# Nanobody designs against an archaeal HTH dtxR-type domain-containing protein

Target, an HTH dtxR-type domain-containing protein from Archaea (possibly one domain of it): MRKAKDYLLTIYTLQRKYKVARVRDVANYLGLTKAAVTITVKGLVRRGLVKHERYSYIELTPQGESLAVPLYTSAQRLAAIFRELGMSSAIARSTAEYIVVSAPGNVLSQFLTALEAFKKGG

Starting nanobody, numbered sequentially along the chain: EVQLVESGGGLVQTGGSLRLSCTASGSITDLLFVGWYRQVPGTQYELVAGILGPDTTDYEDSVKGRFTISRDNAKNTLYLQMNSLKPEDTGMYYCAGADLEAVTGSWGQGTQVTVSS

The two are predicted to dock like this:
Amino acid sequence: MRKAKDYLLTIYTLQRKYKVARVRDVANYLGLTKAAVTITVKGLVRRGLVKHERYSYIELTPQGESLAVPLYTSAQRLAAIFRELGMSSAIARSTAEYIVVSAPGNVLSQFLTALEAFKKGG
Amino acid sequence: EVQLVESGGGLVQTGGSLRLSCTASGSITDLLFVGWYRQVPGTQYELVAGILGPDTTDYEDSVKGRFTISRDNAKNTLYLQMNSLKPEDTGMYYCAGADLEAVTGSWGQGTQVTVSS
Repeated sequence: MRKAKDYLLTIYTLQRKYKVARVRDVANYLGLTKAAVTITVKGLVRRGLVKHERYSYIELTPQGESLAVPLYTSAQRLAAIFRELGMSSAIARSTAEYIVVSAPGNVLSQFLTALEAFKKGG
Repeated sequence: EVQLVESGGGLVQTGGSLRLSCTASGSITDLLFVGWYRQVPGTQYELVAGILGPDTTDYEDSVKGRFTISRDNAKNTLYLQMNSLKPEDTGMYYCAGADLEAVTGSWGQGTQVTVSS
């Protein structure tokens, strides 16, 4: 569950930044070996969330994208709030990503809503 | 699992309006995220508007102020009101939803929106 969300978020993030997501890039981003990434990506292929052929980049399917986009947008919003609170960009990003992939979805939604309301009211 | 069916697309002139509807076969509240994506063939899908949880909305910059996403939980329906349409809004519009707990996604078949000069 959390591992799948972490990978989907990372693949989408890499695609936005570099247009493509390769096994090597995912491994570097997550601090994992290419072998570990390949095993997890095969699982995501079986679940219909990504497509990946050998020696090629990883592509999100429509189903995979529908999961990755809300994770990405939530992480971007949360990281921006953390930077406004004084966190460095690197720590803001990694902390935001951790929360987004770890929190139950309705908890995440309410957390973001509360933080946005606090920022406006404060 | 949850089936999503879009409707309301069509041909409209610049400056016109359309309202897209998306009906879910299961409870739409089981989808923690629901949204509208669009695609011009040969390009990446683009999130146009989304609702995360009960009321957190997000819009692509180019549609802010012109498009409004809403949801009617009693009718199991998601809407996209599109006003002040431009030719660049032309594309296939897809209703999509995500259950982030189960890590499952749903994606409709799409409805064509064509905005003529």

All structures and rankings here came from computational prediction, and none was measured.

## Contacts with the target's Gly105 and Pro70

The first design carried E101D in CDR3, where Glu101 had rested against the target's Pro104 and hydrogen-bonded to the backbone of its Gly105. It ranked better and became the parent sequence. Asp101 kept both contacts, so they did not explain the gain, although a shorter acid may make the same bond with less loss of flexibility.

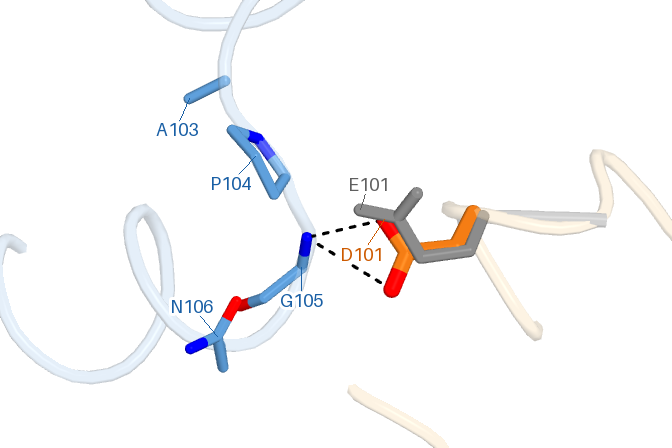
E101D, with the old side chain in gray, the new one in orange, and target residues including Pro104 and Gly105 in blue. Only one of the repeated predictions is pictured each time, with dashes for its possible hydrogen bonds; the text goes by what most predictions agree on, which may be fewer bonds.

F33H replaced a CDR1 phenylalanine that lay against the target's Val69 and Pro70. This design outperformed the parent sequence in silico by a wide margin and was carried forward. His33 kept only the Pro70 contact, while nearby packing rearranged: the binder's Leu32, for example, moved from target Ser109 to Gly105. A smaller, more polar ring may have let the nanobody settle better against this helix.

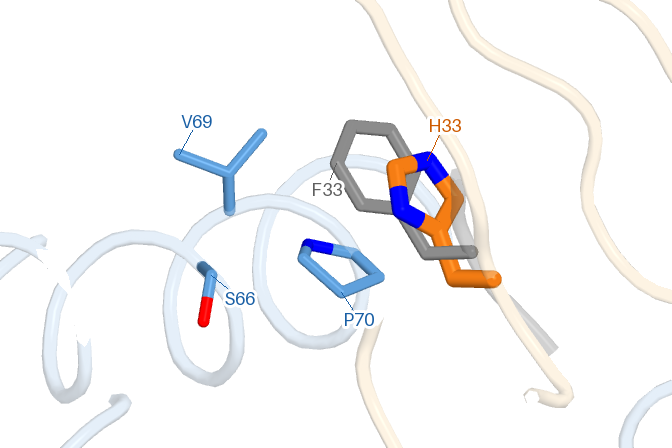
F33H beside the target's Ser66, Val69 and Pro70.

H33W exchanged that histidine, which touched target Pro70, for tryptophan. The design ranked far worse, and His33 stayed. Trp33 reached the target's Ser66, Val69 and Pro70, but the broader contact did not help, suggesting that the site had limited room.

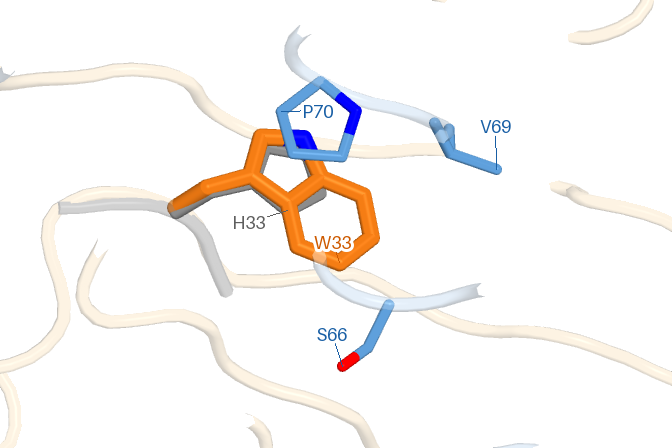
H33W with target residues Ser66, Val69 and Pro70.

## The CDR loops along the target's Leu67 helix

D99N removed the charge from a CDR3 aspartate that only grazed target Leu67. It was predicted to be neutral and was not kept. Asn99 was equally peripheral, and the binder's Val103 lost its packing against Leu67. The negative charge appeared dispensable.

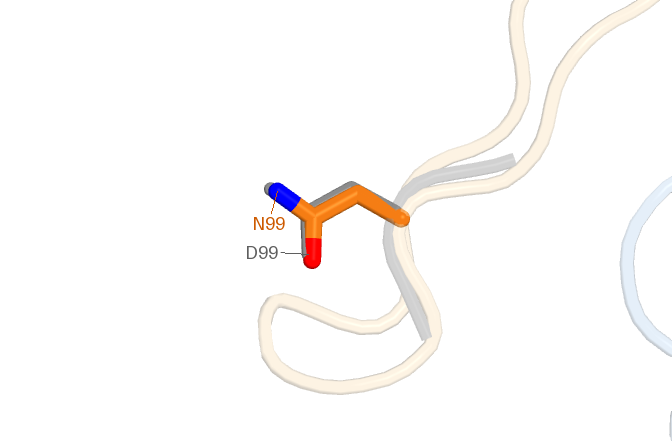
D99N, with no target residue near enough to be drawn.

The next design combined L52F with the reversion D101E. Leu52 in CDR2 had only skimmed the target's Ser74, Ser109 and Leu112, while Asp101 engaged target Pro104 and Gly105. The pair underperformed in silico and was dropped. Phe52 packed against the target's Val69, Pro70 and Thr73, and Glu101 kept the aspartate's contacts. Undoing the earlier gain at 101 could account for the decline, so the effect of Phe52 remained unresolved.

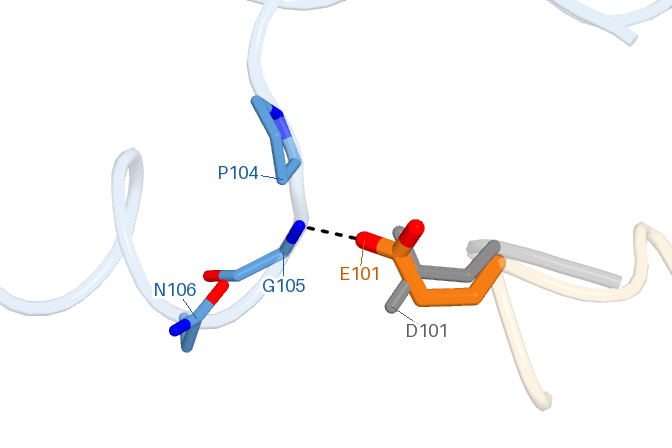
D101E near the target's Pro104, Gly105 and Asn106.

H33Y and P54T altered the histidine on target Pro70 and a CDR2 proline that scarcely reached target Ser109. Together they were predicted to be strongly deleterious, and neither was retained. Tyr33 still met Pro70 and Thr54 remained marginal, but the binder's Leu100 lost its backbone hydrogen bond to target Lys5. The result fit a preference for a small ring at 33, though replacing a rigid proline may also have mattered.

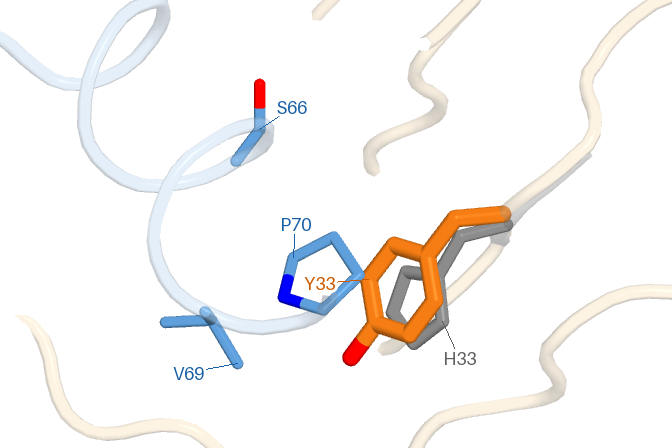
H33Y alongside target Ser66, Val69 and Pro70.

V103L lengthened a CDR3 valine that touched the target's Met1, Lys5, Arg47 and Leu67 and made a backbone hydrogen bond to Arg47. The ranking was essentially unchanged, so valine stayed. Leu103 lost that bond and the Leu67 contact, and the bond from binder Leu100 to target Lys5 also disappeared. Gains elsewhere may have compensated, including a hydrogen bond from framework Trp107 to the backbone of target Pro62.

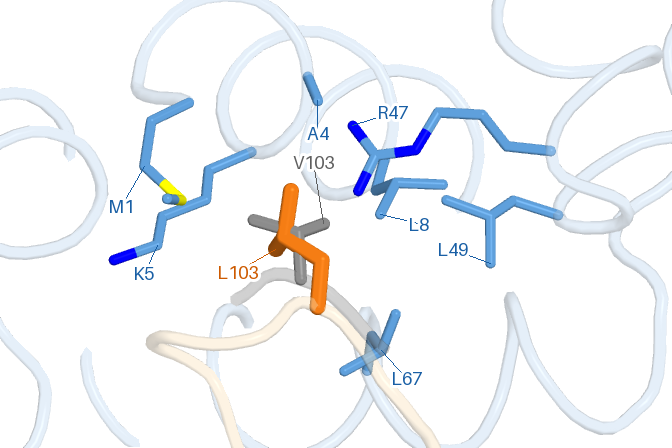
V103L among target residues including Met1, Lys5, Arg47 and Leu67.

G97S added a side chain to a CDR3 glycine that lightly brushed target Ser66. It ranked far worse and was discarded. No reliable complex was predicted, leaving no new contacts to interpret. The loop may have needed glycine's small size or unusual backbone freedom.

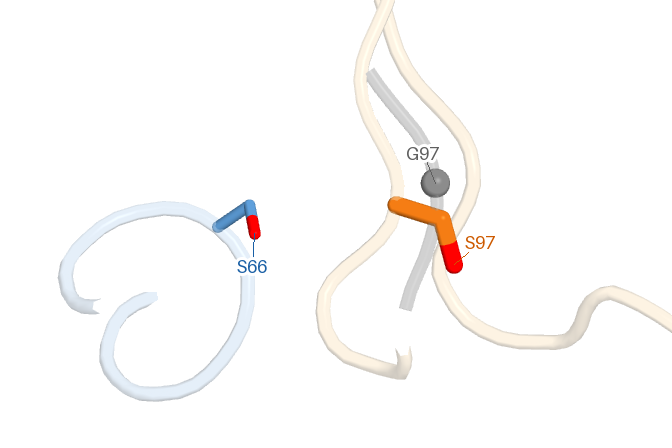
G97S, overlaid on the parent sequence's pose, beside target Ser66.

L52A shortened the CDR2 leucine at the fringe of the target's Ser74, Ser109 and Leu112. The mutation was predicted to be highly deleterious, and Leu52 was retained. The nanobody could not be placed with confidence. Despite its slight contact with the target, the leucine may have filled space or supported neighboring loops.

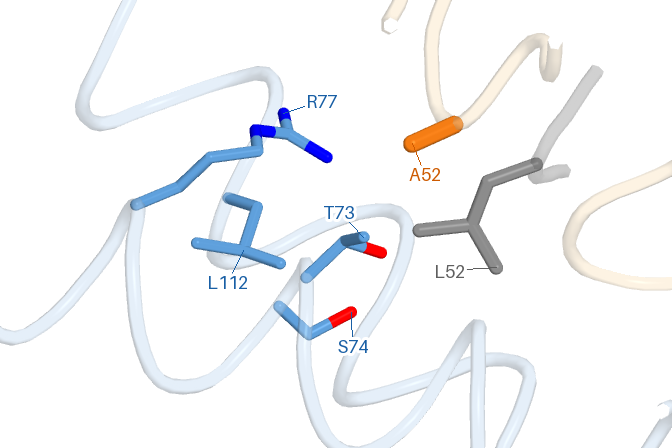
L52A with the target's Thr73, Ser74, Arg77 and Leu112.

## CDR1 at the target's Gly105 helix, with neighboring loops

L32M put a more flexible hydrophobic residue in place of the CDR1 leucine on target Gly105. This design ranked about level with the parent sequence and was not adopted. Met32 touched the target's Leu108 and Ser109 as well as Gly105, while binder Val103 stopped packing against target Arg47. The local gain may have been offset by that loss.

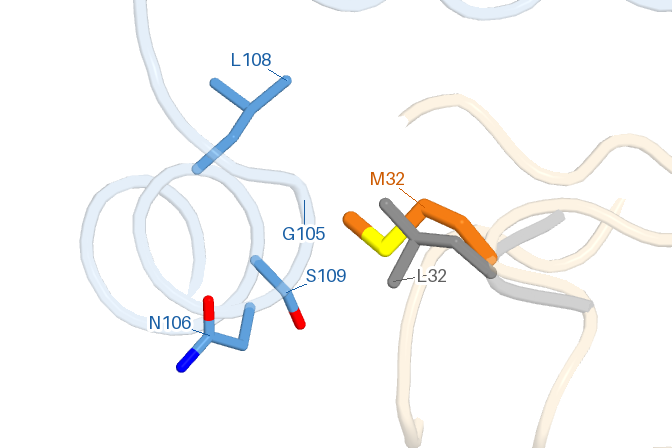
L32M beside target Gly105, Asn106, Leu108 and Ser109.

L32Y and V103H introduced rings at the leucine on target Gly105 and the valine nestled among target Met1, Lys5, Arg47 and Leu67. The combination severely underperformed in silico and was set aside. It gave no dependable binding pose. Either ring might have crowded its site, but their effects could not be separated.

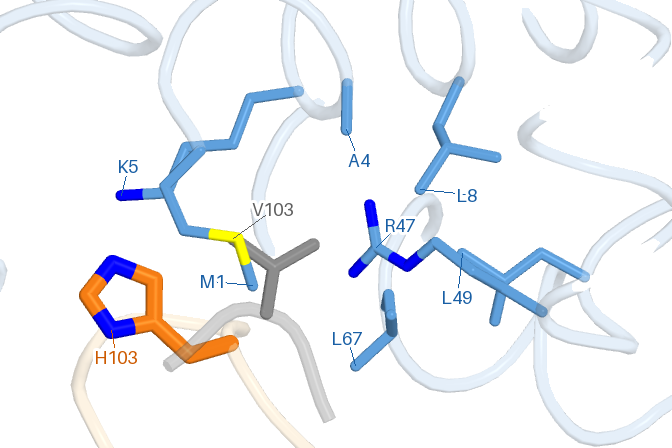
V103H with target residues including Met1, Lys5, Arg47 and Leu67.

T104I changed a CDR3 threonine that made only glancing contact with target Leu67. The design ranked far worse, leaving the parent sequence in place. No convincing complex emerged, so contacts offered no explanation. The threonine's hydroxyl or smaller size may have helped shape the loop.

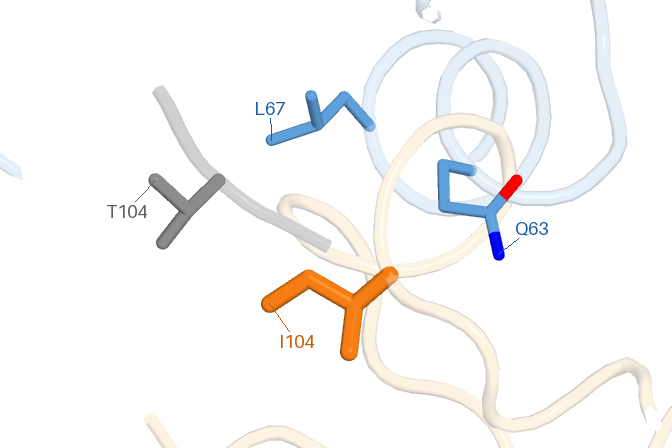
T104I, superimposed on the parent sequence's pose, near target Gln63 and Leu67.

L32H was paired with T57I, changing the leucine on target Gly105 and a CDR2 threonine at the edge of target Arg77. This design ranked far better and became the parent sequence. His32 packed against the target's Gly105 and Asn106. Meanwhile, CDR2 engaged target Arg77 through a backbone hydrogen bond from Ile57, packing from Thr56 and a salt bridge from Asp58, although CDR3 lost some packing. A polar ring plausibly suited Asn106, and isoleucine may have repositioned CDR2, but neither mutation was tested alone.

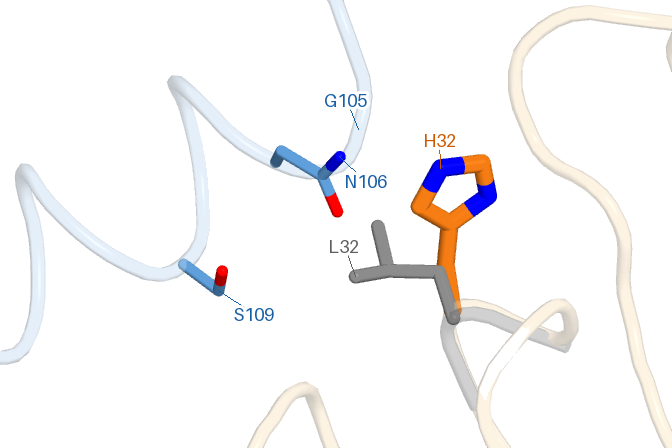
L32H next to the target's Gly105, Asn106 and Ser109.

## CDR3 and the CDR2 contact with the target's Arg77

D99R reversed the charge of the CDR3 aspartate that hardly met target Leu67. It was predicted to be strongly deleterious and was rejected. No trustworthy pose was obtained. Because asparagine had been tolerated, arginine's bulk or positive charge was a likelier cause than loss of the acid.

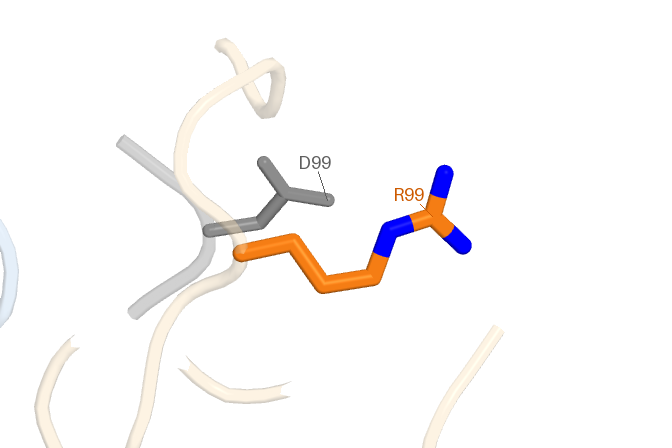
D99R, overlaid on the parent sequence's pose, with no target residue close enough to show.

T56A trimmed the CDR2 threonine that leaned on target Arg77. The predicted effect was neutral, and Thr56 remained. Ala56 made only faint contact with the target's Arg77 and Thr113, and the binder lost both the Ile57 hydrogen bond and the Asp58 salt bridge. This cast doubt on whether those Arg77 interactions had driven the earlier gain.

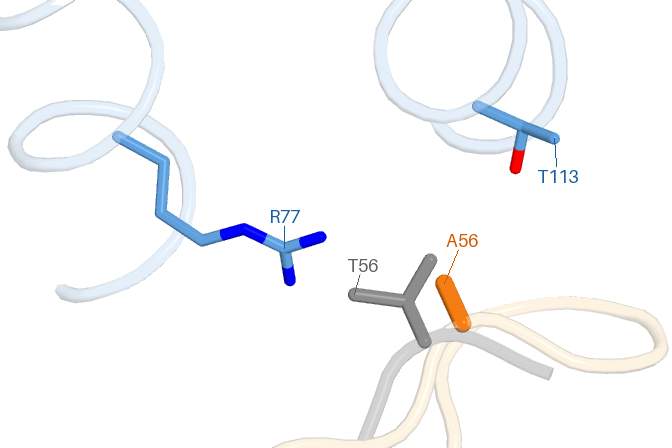
T56A with target Arg77 and Thr113.

L52W and V103T came together. In this parent sequence, Leu52 rested on target Ser109, while Val103 touched target Lys5 and Leu67 and bonded through its backbone to target Arg47. The design ranked far worse and was not kept. The pose shifted, with Trp52 lying against the target's Val69, Pro70 and Thr73 and Thr103 nearly disengaged. Binder His32 left target Gly105, and CDR2 lost its bonds to target Arg77. Excess bulk at 52, added polarity at 103, or both could have been responsible.

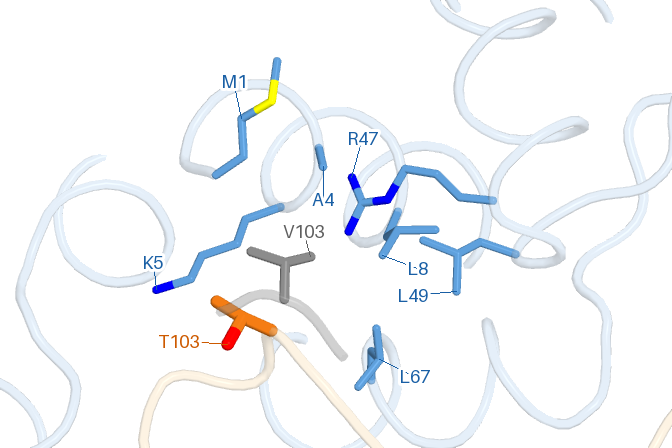
V103T amid target residues including Met1, Lys5, Arg47 and Leu67.

L100I moved the branch point of a CDR3 leucine that packed against target Leu71 and made a backbone hydrogen bond to target Lys5. It underperformed the parent sequence in silico, so leucine stayed. Ile100 lost both interactions and simply rested against Lys5. Branching nearer the backbone probably fit the space beside Leu71 less well.

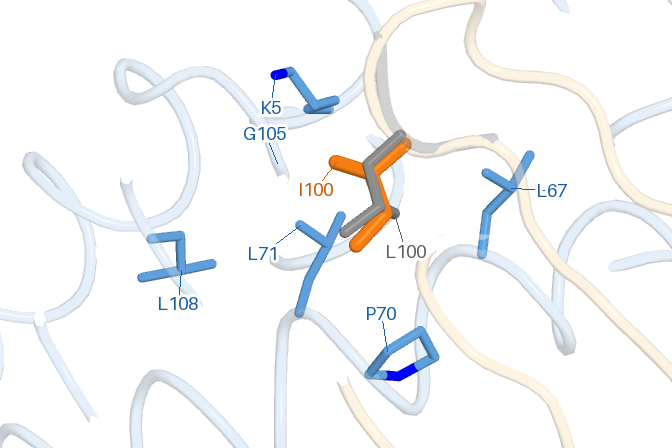
L100I with target residues including Lys5, Leu67 and Leu71.

## The interface as a whole

The best design carried L32H, F33H, T57I and E101D. It ranked far better than the starting nanobody, and its interface was predicted with confidence.

Its sequence: EVQLVESGGGLVQTGGSLRLSCTASGSITDLHHVGWYRQVPGTQYELVAGILGPDTIDYEDSVKGRFTISRDNAKNTLYLQMNSLKPEDTGMYYCAGADLDAVTGSWGQGTQVTVSS

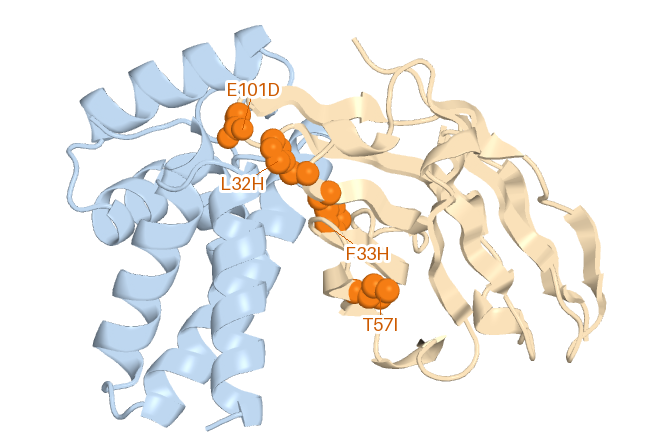
The final complex, with the target in pale blue, the binder in pale orange, and side chains that differ from the start as orange spheres.

The predictions favored a binder with compact side chains at two contact points: histidine at 33 against target Pro70, and aspartate at 101 against the backbone of target Gly105. Histidine at 32 and isoleucine at 57 were favored as a pair. In CDR3, the models preferred leucine to isoleucine at 100, beside target Leu71, and accepted either valine or leucine at 103, near target Lys5 and Arg47. Framework residues Tyr37, Tyr45, Leu47 and Trp107 covered the target's Pro62, Ser66 and Val69, but were never varied.

The predictions also favored keeping the binder's Leu52, Gly97 and Thr104, however modest their contacts looked. They disfavored larger rings at 33 and arginine at 99. Designs with aromatic residues at 52 or polar residues at 103 also ranked worse, though each carried a second mutation. Additional contacts alone were a poor guide to better predicted binding.